Mutations at the interface between a nanobody and a bacterial protein

The target was a putative translation initiation inhibitor from bacteria. Its binding site consisted mostly of loops, with contributions from helices and a strand, and mixed aromatic and aliphatic side chains with polar and charged ones. Every structure and every effect on binding described here was computed rather than measured.

Target sequence: MTRQLISSGSAFEEVAGYSRAVAQDPWVFVSGTSGYKNGEISDDVAEQARQALDTIAQALAQGGASLKDVVRVRAFVTEASFFERIAPVLGEAFRGVRPANTTVVTGLVDPKMKVEIEVTALKS

Starting nanobody: QVQLVETGGGLVQPGGSLRLSCTASGFTDDNVFMNWVRQAPGKGLEWLSLIFVKSNFTSYADSVKGRFTISRDNAKNTLYLQMNSLQPDDTAVYFCARLPLGAWDYGITSFDHWGQGTQVTVSS

In silico complex, binder last:
Amino acid sequence: MTRQLISSGSAFEEVAGYSRAVAQDPWVFVSGTSGYKNGEISDDVAEQARQALDTIAQALAQGGASLKDVVRVRAFVTEASFFERIAPVLGEAFRGVRPANTTVVTGLVDPKMKVEIEVTALKS
Amino acid sequence: QVQLVETGGGLVQPGGSLRLSCTASGFTDDNVFMNWVRQAPGKGLEWLSLIFVKSNFTSYADSVKGRFTISRDNAKNTLYLQMNSLQPDDTAVYFCARLPLGAWDYGITSFDHWGQGTQVTVSS
Repeated sequence: MTRQLISSGSAFEEVAGYSRAVAQDPWVFVSGTSGYKNGEISDDVAEQARQALDTIAQALAQGGASLKDVVRVRAFVTEASFFERIAPVLGEAFRGVRPANTTVVTGLVDPKMKVEIEVTALKS
Repeated sequence: QVQLVETGGGLVQPGGSLRLSCTASGFTDDNVFMNWVRQAPGKGLEWLSLIFVKSNFTSYADSVKGRFTISRDNAKNTLYLQMNSLQPDDTAVYFCARLPLGAWDYGITSFDHWGQGTQVTVSS
């Protein structure tokens, strides 16, 4: 079975030794994903979560999966009050899917980041 | 509002040296990578080097490692690229570009600001 490394095209992938996602049937593992897009990030944590999930969905598609295949979600927020802001976003994205979830409060690497999301998908 | 201006390009003989400068204005956030990228005639963009402004961590593409040195003058908000042992295939337009830390795992389209570029020509 061949492992597929899915790239975002970032030069930092080689520097830090990571991939946007790793697909090895039947699994797709997506790296922690922020609300950044084209170098910009919203001040609104709910919008950050929506953008992160859109980016995650694009990475999953390259591995032959979709959000419907997600079985594990980890969400990292920088403040406890942000949980109530992202919970409806996660609920909508995973309606009818209901993956296992962990949400914790922690620091993130960039002070503008309020949420980071990682997922694991299991293709049927 | 963010502006990046490259200077220091020119004509140089093979084996020669040049120092490029990139003066930045309009931001104070040091959670960014500053990058040097080049584009040779008829070719795509080639990433060369980065420096993480906050810590001065540096990295280089294999093609320039040992010949090029990235550095920064904090007081002048100026990024430098010292280029030694220049060869004809180093002929290109050289750009500086900014990448927010939180966008580190995205492709080259995640550079949020680019300079206009400076021409370097290596020819006898």

Residues were numbered sequentially along each chain, not by an antibody scheme. The nanobody's third binding loop, CDR3, made most of the initial contacts, lying against the target's Tyr18, Tyr36 and Val109 and forming a salt bridge from its own Asp105 to the target's Arg20. Residues from CDR1, CDR2 and the framework met a helical patch of the target made of Ala11, Phe12 and Val15. Each mutant was compared with the working design, the best sequence up to that point.

The first mutation, G102W, replaced a CDR3 glycine whose backbone formed hydrogen bonds with the target's Ser34 and Asp110. The modelled interface deteriorated, and glycine stayed. The tryptophan could not be placed reliably, but a backbone lying so close to the target probably left little room for a large ring.

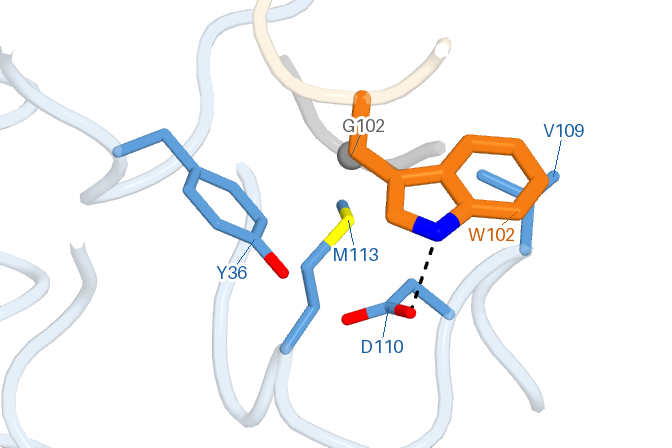
G102W is shown with the target's Tyr36, Val109, Asp110 and Met113, with the old side chain in gray, the new one in orange and target residues in blue. In every panel, a dashed line is a polar contact in that particular model; the text goes by what most predictions agree on, which may be fewer bonds.

In CDR2, F57W enlarged a phenylalanine that rested on the target's Val15. This left the modelled interface about the same, and the mutation was set aside. The position of the new ring was uncertain, so it was unclear whether its extra surface reached the target.

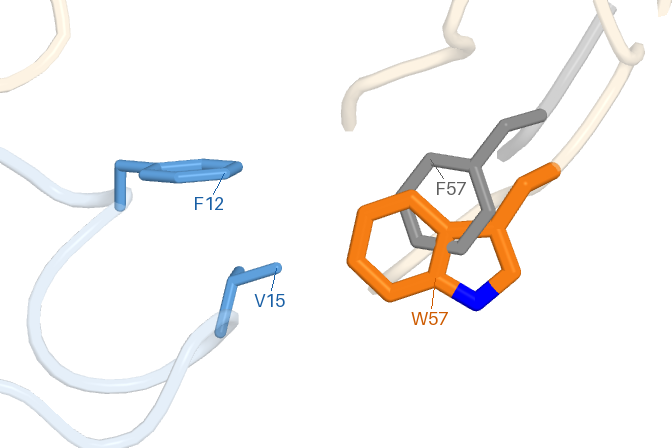
F57W is shown beside the target's Phe12 and Val15.

G107P put proline in place of a CDR3 glycine that only grazed the target's Ser8, Gly9 and Ser10. The modelled interface was essentially unchanged, and glycine was retained. No dependable geometry emerged for the proline, though a loosely engaged stretch of loop may have had little to lose from being stiffened.

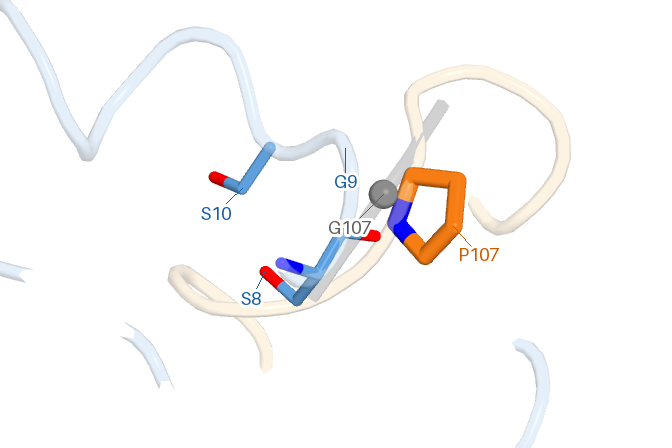
G107P is shown next to the target's Ser8, Gly9 and Ser10.

T109R introduced a long, positively charged side chain where a CDR3 threonine brushed the target's Asn38. The modelled interface neither improved nor deteriorated appreciably, so the working design stood. With the arginine's placement unresolved, there was no evidence that its charge had found a partner.

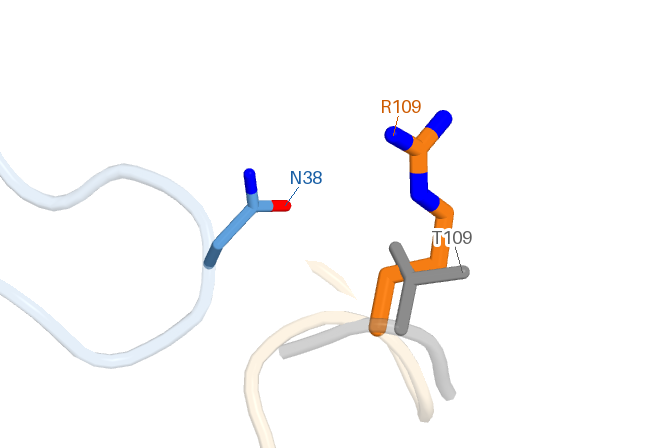
T109R is shown with the target's Asn38.

The mutation A103T altered a CDR3 alanine that sat against the ring of the target's Tyr36. With threonine there, the modelled interface deteriorated, and the mutant was dropped. Its contacts were uncertain, but a branched, partly polar side chain may have fitted poorly where a methyl group had sufficed.

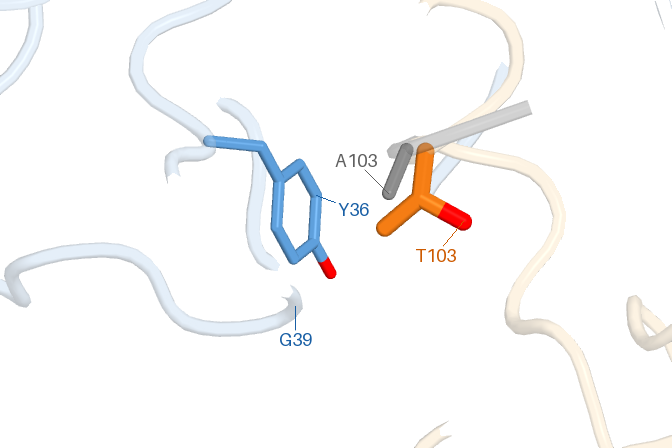
A103T is shown with the target's Tyr36 and Gly39.

At the same position, A103Y offered the target's Tyr36 an aromatic neighbor in place of the alanine. The modelled interface again deteriorated, and alanine remained. Aromatic rings can stack, but this one had no trustworthy placement. Since threonine and tyrosine were both larger than alanine, limited space was the simplest inference.

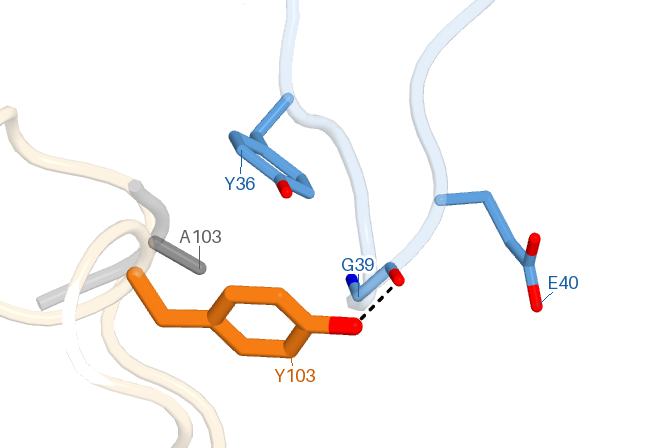
A103Y is shown among the target's Tyr36, Gly39 and Glu40.

P100Y replaced a CDR3 proline that also leaned on the target's Tyr36. It made little difference to the modelled interface and was not carried forward. Where the tyrosine settled was unclear, but this position seemed more tolerant of bulk than the binder's Ala103, despite their shared partner.

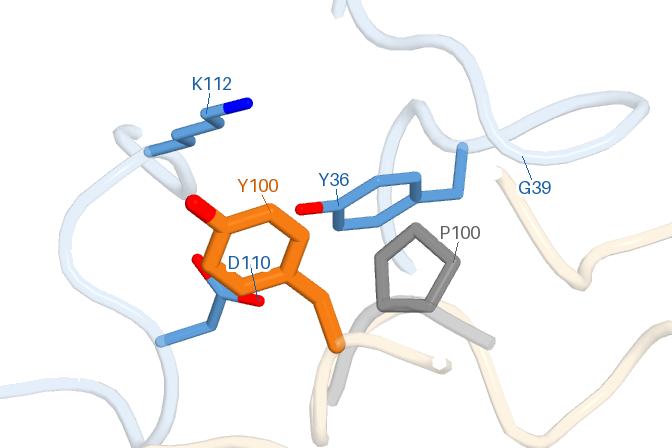
P100Y is shown with the target's Tyr36, Gly39, Asp110 and Lys112.

Y106L exchanged a CDR3 tyrosine for a smaller, nonpolar leucine. The tyrosine had packed against the target's Tyr36 and Thr55 and hydrogen-bonded to the backbone of its Ser34. The modelled interface improved greatly, and this mutant became the working design. Leucine kept only the packing on Tyr36, and the binder's Gly102 also lost its hydrogen bond to Ser34. These losses did not explain the gain. Possibly the tyrosine had been too bulky for its niche, and leucine let the surrounding loop settle more comfortably.

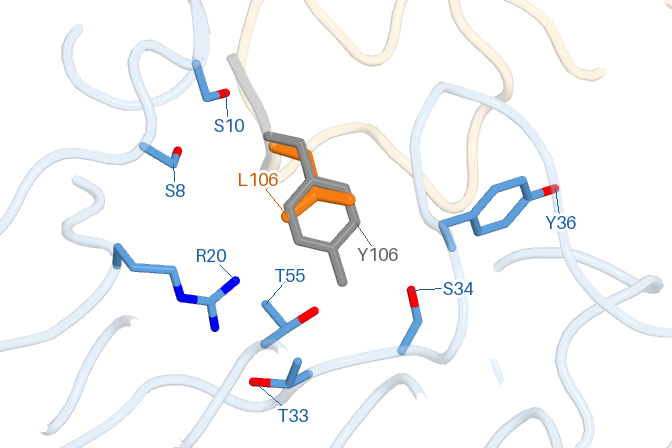
Y106L is shown with target residues including Ser34, Tyr36 and Thr55.

With Leu106 in place, F57W was tried again on the CDR2 phenylalanine that contacted the target's Val15. This time the modelled interface improved, making F57W/Y106L the working design. Tryptophan kept the contact with Val15 and also reached the target's Phe12, so its broader ring probably covered more of the hydrophobic helical patch. The same mutation had been neutral earlier, which suggested that its value depended on how CDR3 was seated.

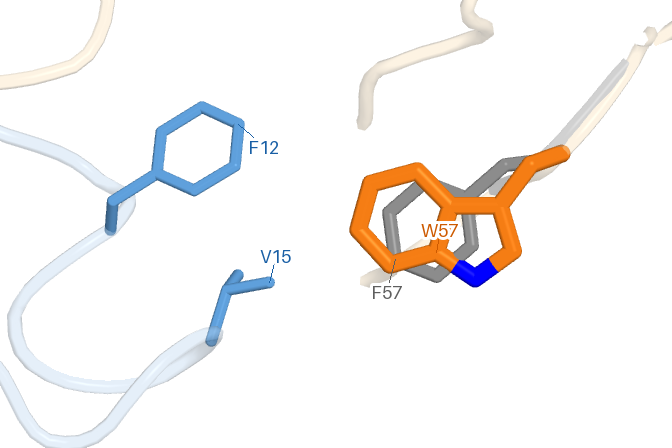
F57W is shown with Phe12 and Val15 of the target.

W104M substituted a flexible methionine for the CDR3 tryptophan that lay against the target's Phe12 and Tyr18 and made a backbone hydrogen bond to its Ser10. The modelled interface deteriorated sharply, so tryptophan was kept. Methionine preserved the Ser10 bond and the Phe12 contact but no longer packed on Tyr18. The binder's Asp105 also lost its backbone hydrogen bond to Tyr18, and its Gly107 lost one to the target's Ser8. New packing of the binder's Leu99 on Phe12 and a restored bond from its Gly102 to the target's Ser34 did not compensate. The rigid indole ring probably both bridged the target's aromatic residues and braced the neighboring loop.

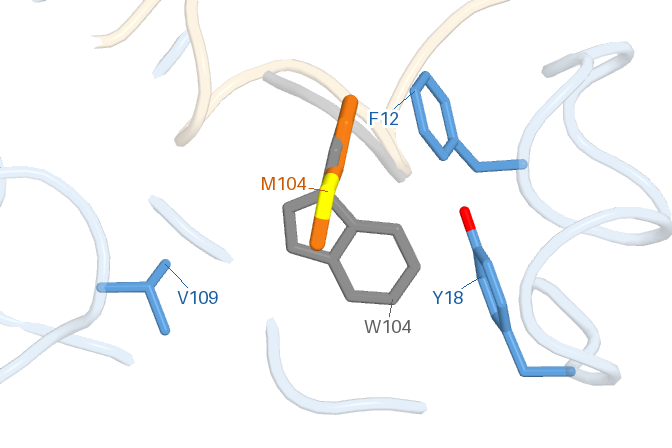
W104M is shown with the target's Phe12, Tyr18 and Val109.

S110L placed leucine at a CDR3 serine that made only glancing contact with the target's Asn38 and Gly39. A large deterioration of the modelled interface followed, and the mutant was discarded. The leucine could not be positioned with confidence. The serine's small size or its hydroxyl may have mattered to the shape of the loop.

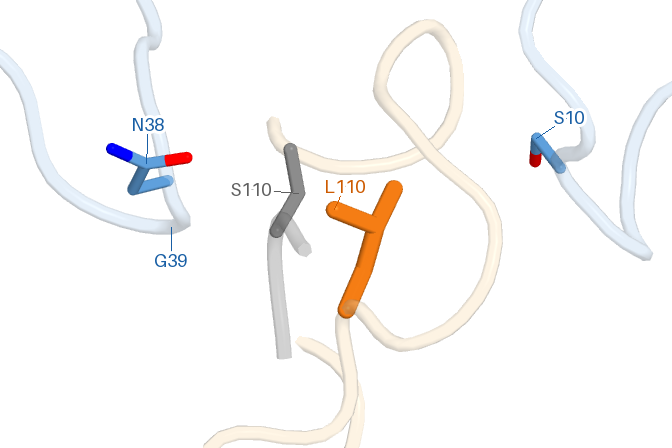
S110L is shown near the target's Ser10, Asn38 and Gly39.

S110V put a shorter hydrophobic side chain in place of the same serine beside the target's Asn38 and Gly39. Here too the modelled interface deteriorated severely, and serine stayed. Valine packed against Asn38 and its backbone hydrogen-bonded to that of Gly39, so the direct contacts did not account for the result. Together, the leucine and valine mutants suggested that the loop needed a small or polar residue here.

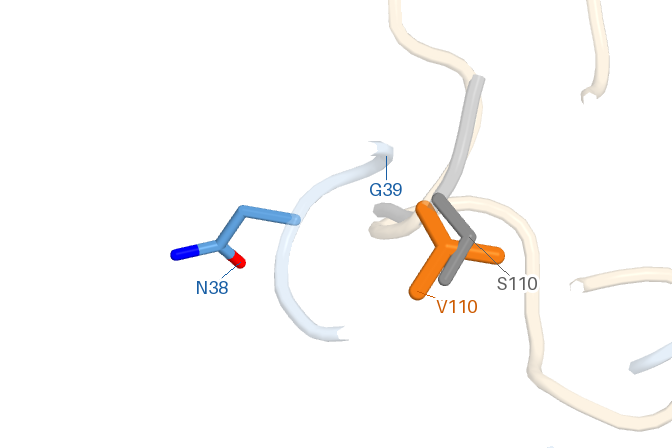
S110V is shown beside the target's Asn38 and Gly39.

In CDR1, F33L removed an aromatic ring that rested against the target's Phe12. The modelled interface deteriorated greatly, and the working design kept phenylalanine. Leucine still touched Phe12, as the binder's Phe52 now did, but the binder's Trp57 lost Phe12 and its Ser59 lost the target's Val15. The ring of Phe33 therefore seemed to organize the way its neighbors met the helical patch.

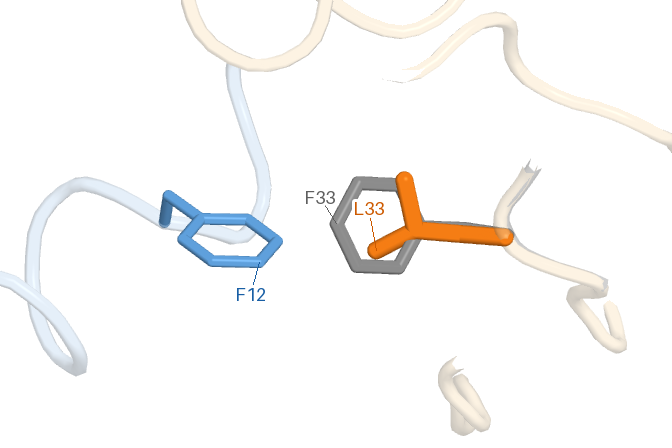
F33L is shown with the target's Phe12.

F111Y added a hydroxyl to a CDR3 phenylalanine that had no consistent contact with the target. The modelled interface improved, and the working design became F57W/Y106L/F111Y. Tyrosine only skimmed the target's Ala11, while a salt bridge appeared elsewhere, between the binder's Asp29 in CDR1 and the target's Lys112. The benefit may thus have been indirect, through a small shift in the loops or in the nanobody's orientation.

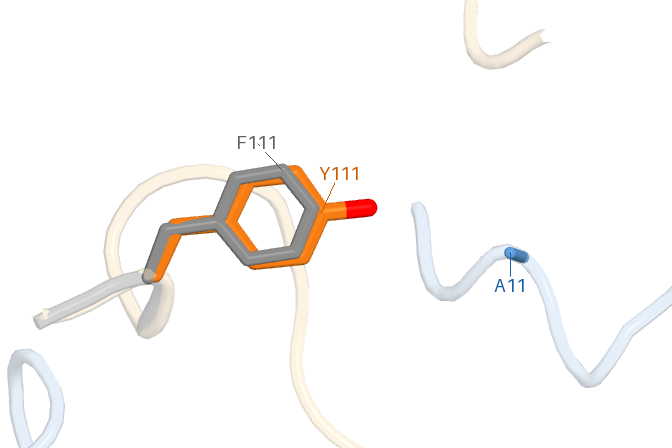
F111Y is shown with the target's Ala11.

G107P was then tried in this background, where the glycine's backbone formed a hydrogen bond with the backbone of the target's Ser8. The modelled interface deteriorated, and the mutation was not adopted. Proline packed against the target's Gly9, but the bond to Ser8 was gone. Proline lacks an amide hydrogen and restricts backbone angles, either of which could have broken it. That would also explain the earlier neutral result, when there had been no such bond to lose.

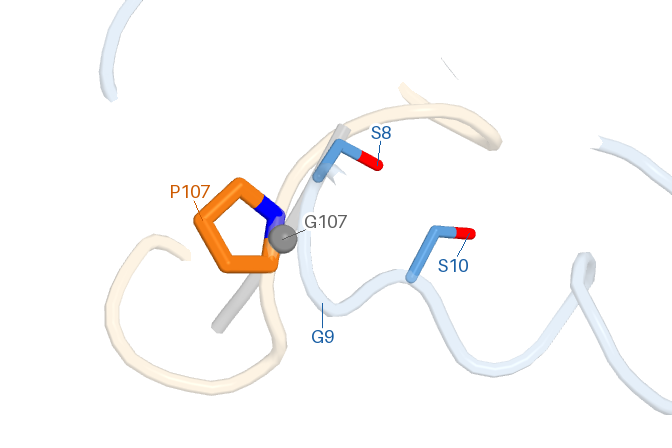
G107P is shown with Ser8, Gly9 and Ser10 of the target.

The best design overall was F57W/Y106L/F111Y. Its modelled interface was greatly improved over that of the starting nanobody and was predicted with confidence.

Final nanobody: QVQLVETGGGLVQPGGSLRLSCTASGFTDDNVFMNWVRQAPGKGLEWLSLIFVKSNWTSYADSVKGRFTISRDNAKNTLYLQMNSLQPDDTAVYFCARLPLGAWDLGITSYDHWGQGTQVTVSS

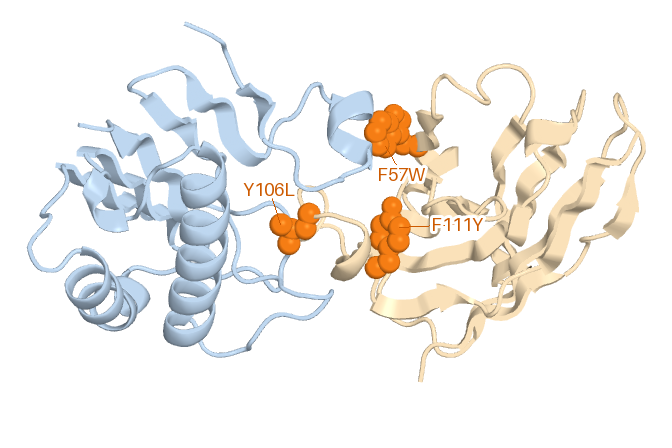
The whole final complex is shown with the target in pale blue, the nanobody in pale orange and the side chains that differ from the start as orange spheres.

Against this target, the predictions favored a closely fitted CDR3. On the binder, that meant a large aromatic Trp104 spanning the target's Phe12 and Tyr18, with a small Ala103 and an aliphatic Leu106 against the target's Tyr36. Glycines at binder positions 102 and 107 supplied backbone hydrogen bonds to the target's Asp110 and Ser8. The predictions also favored aromatic Phe33 and Trp57 on the binder to cover the helical patch, a small polar serine at 110 and tyrosine at 111. The binder's acidic Asp105 and Asp29 paired with the target's Arg20 and Lys112, although neither was varied. The binder changes to avoid, by these predictions, were added bulk at 102 or 103, larger hydrophobic residues at 110, loss of the rings at 33 or 104, a return to tyrosine at 106, and proline at 107 once that backbone had engaged the target.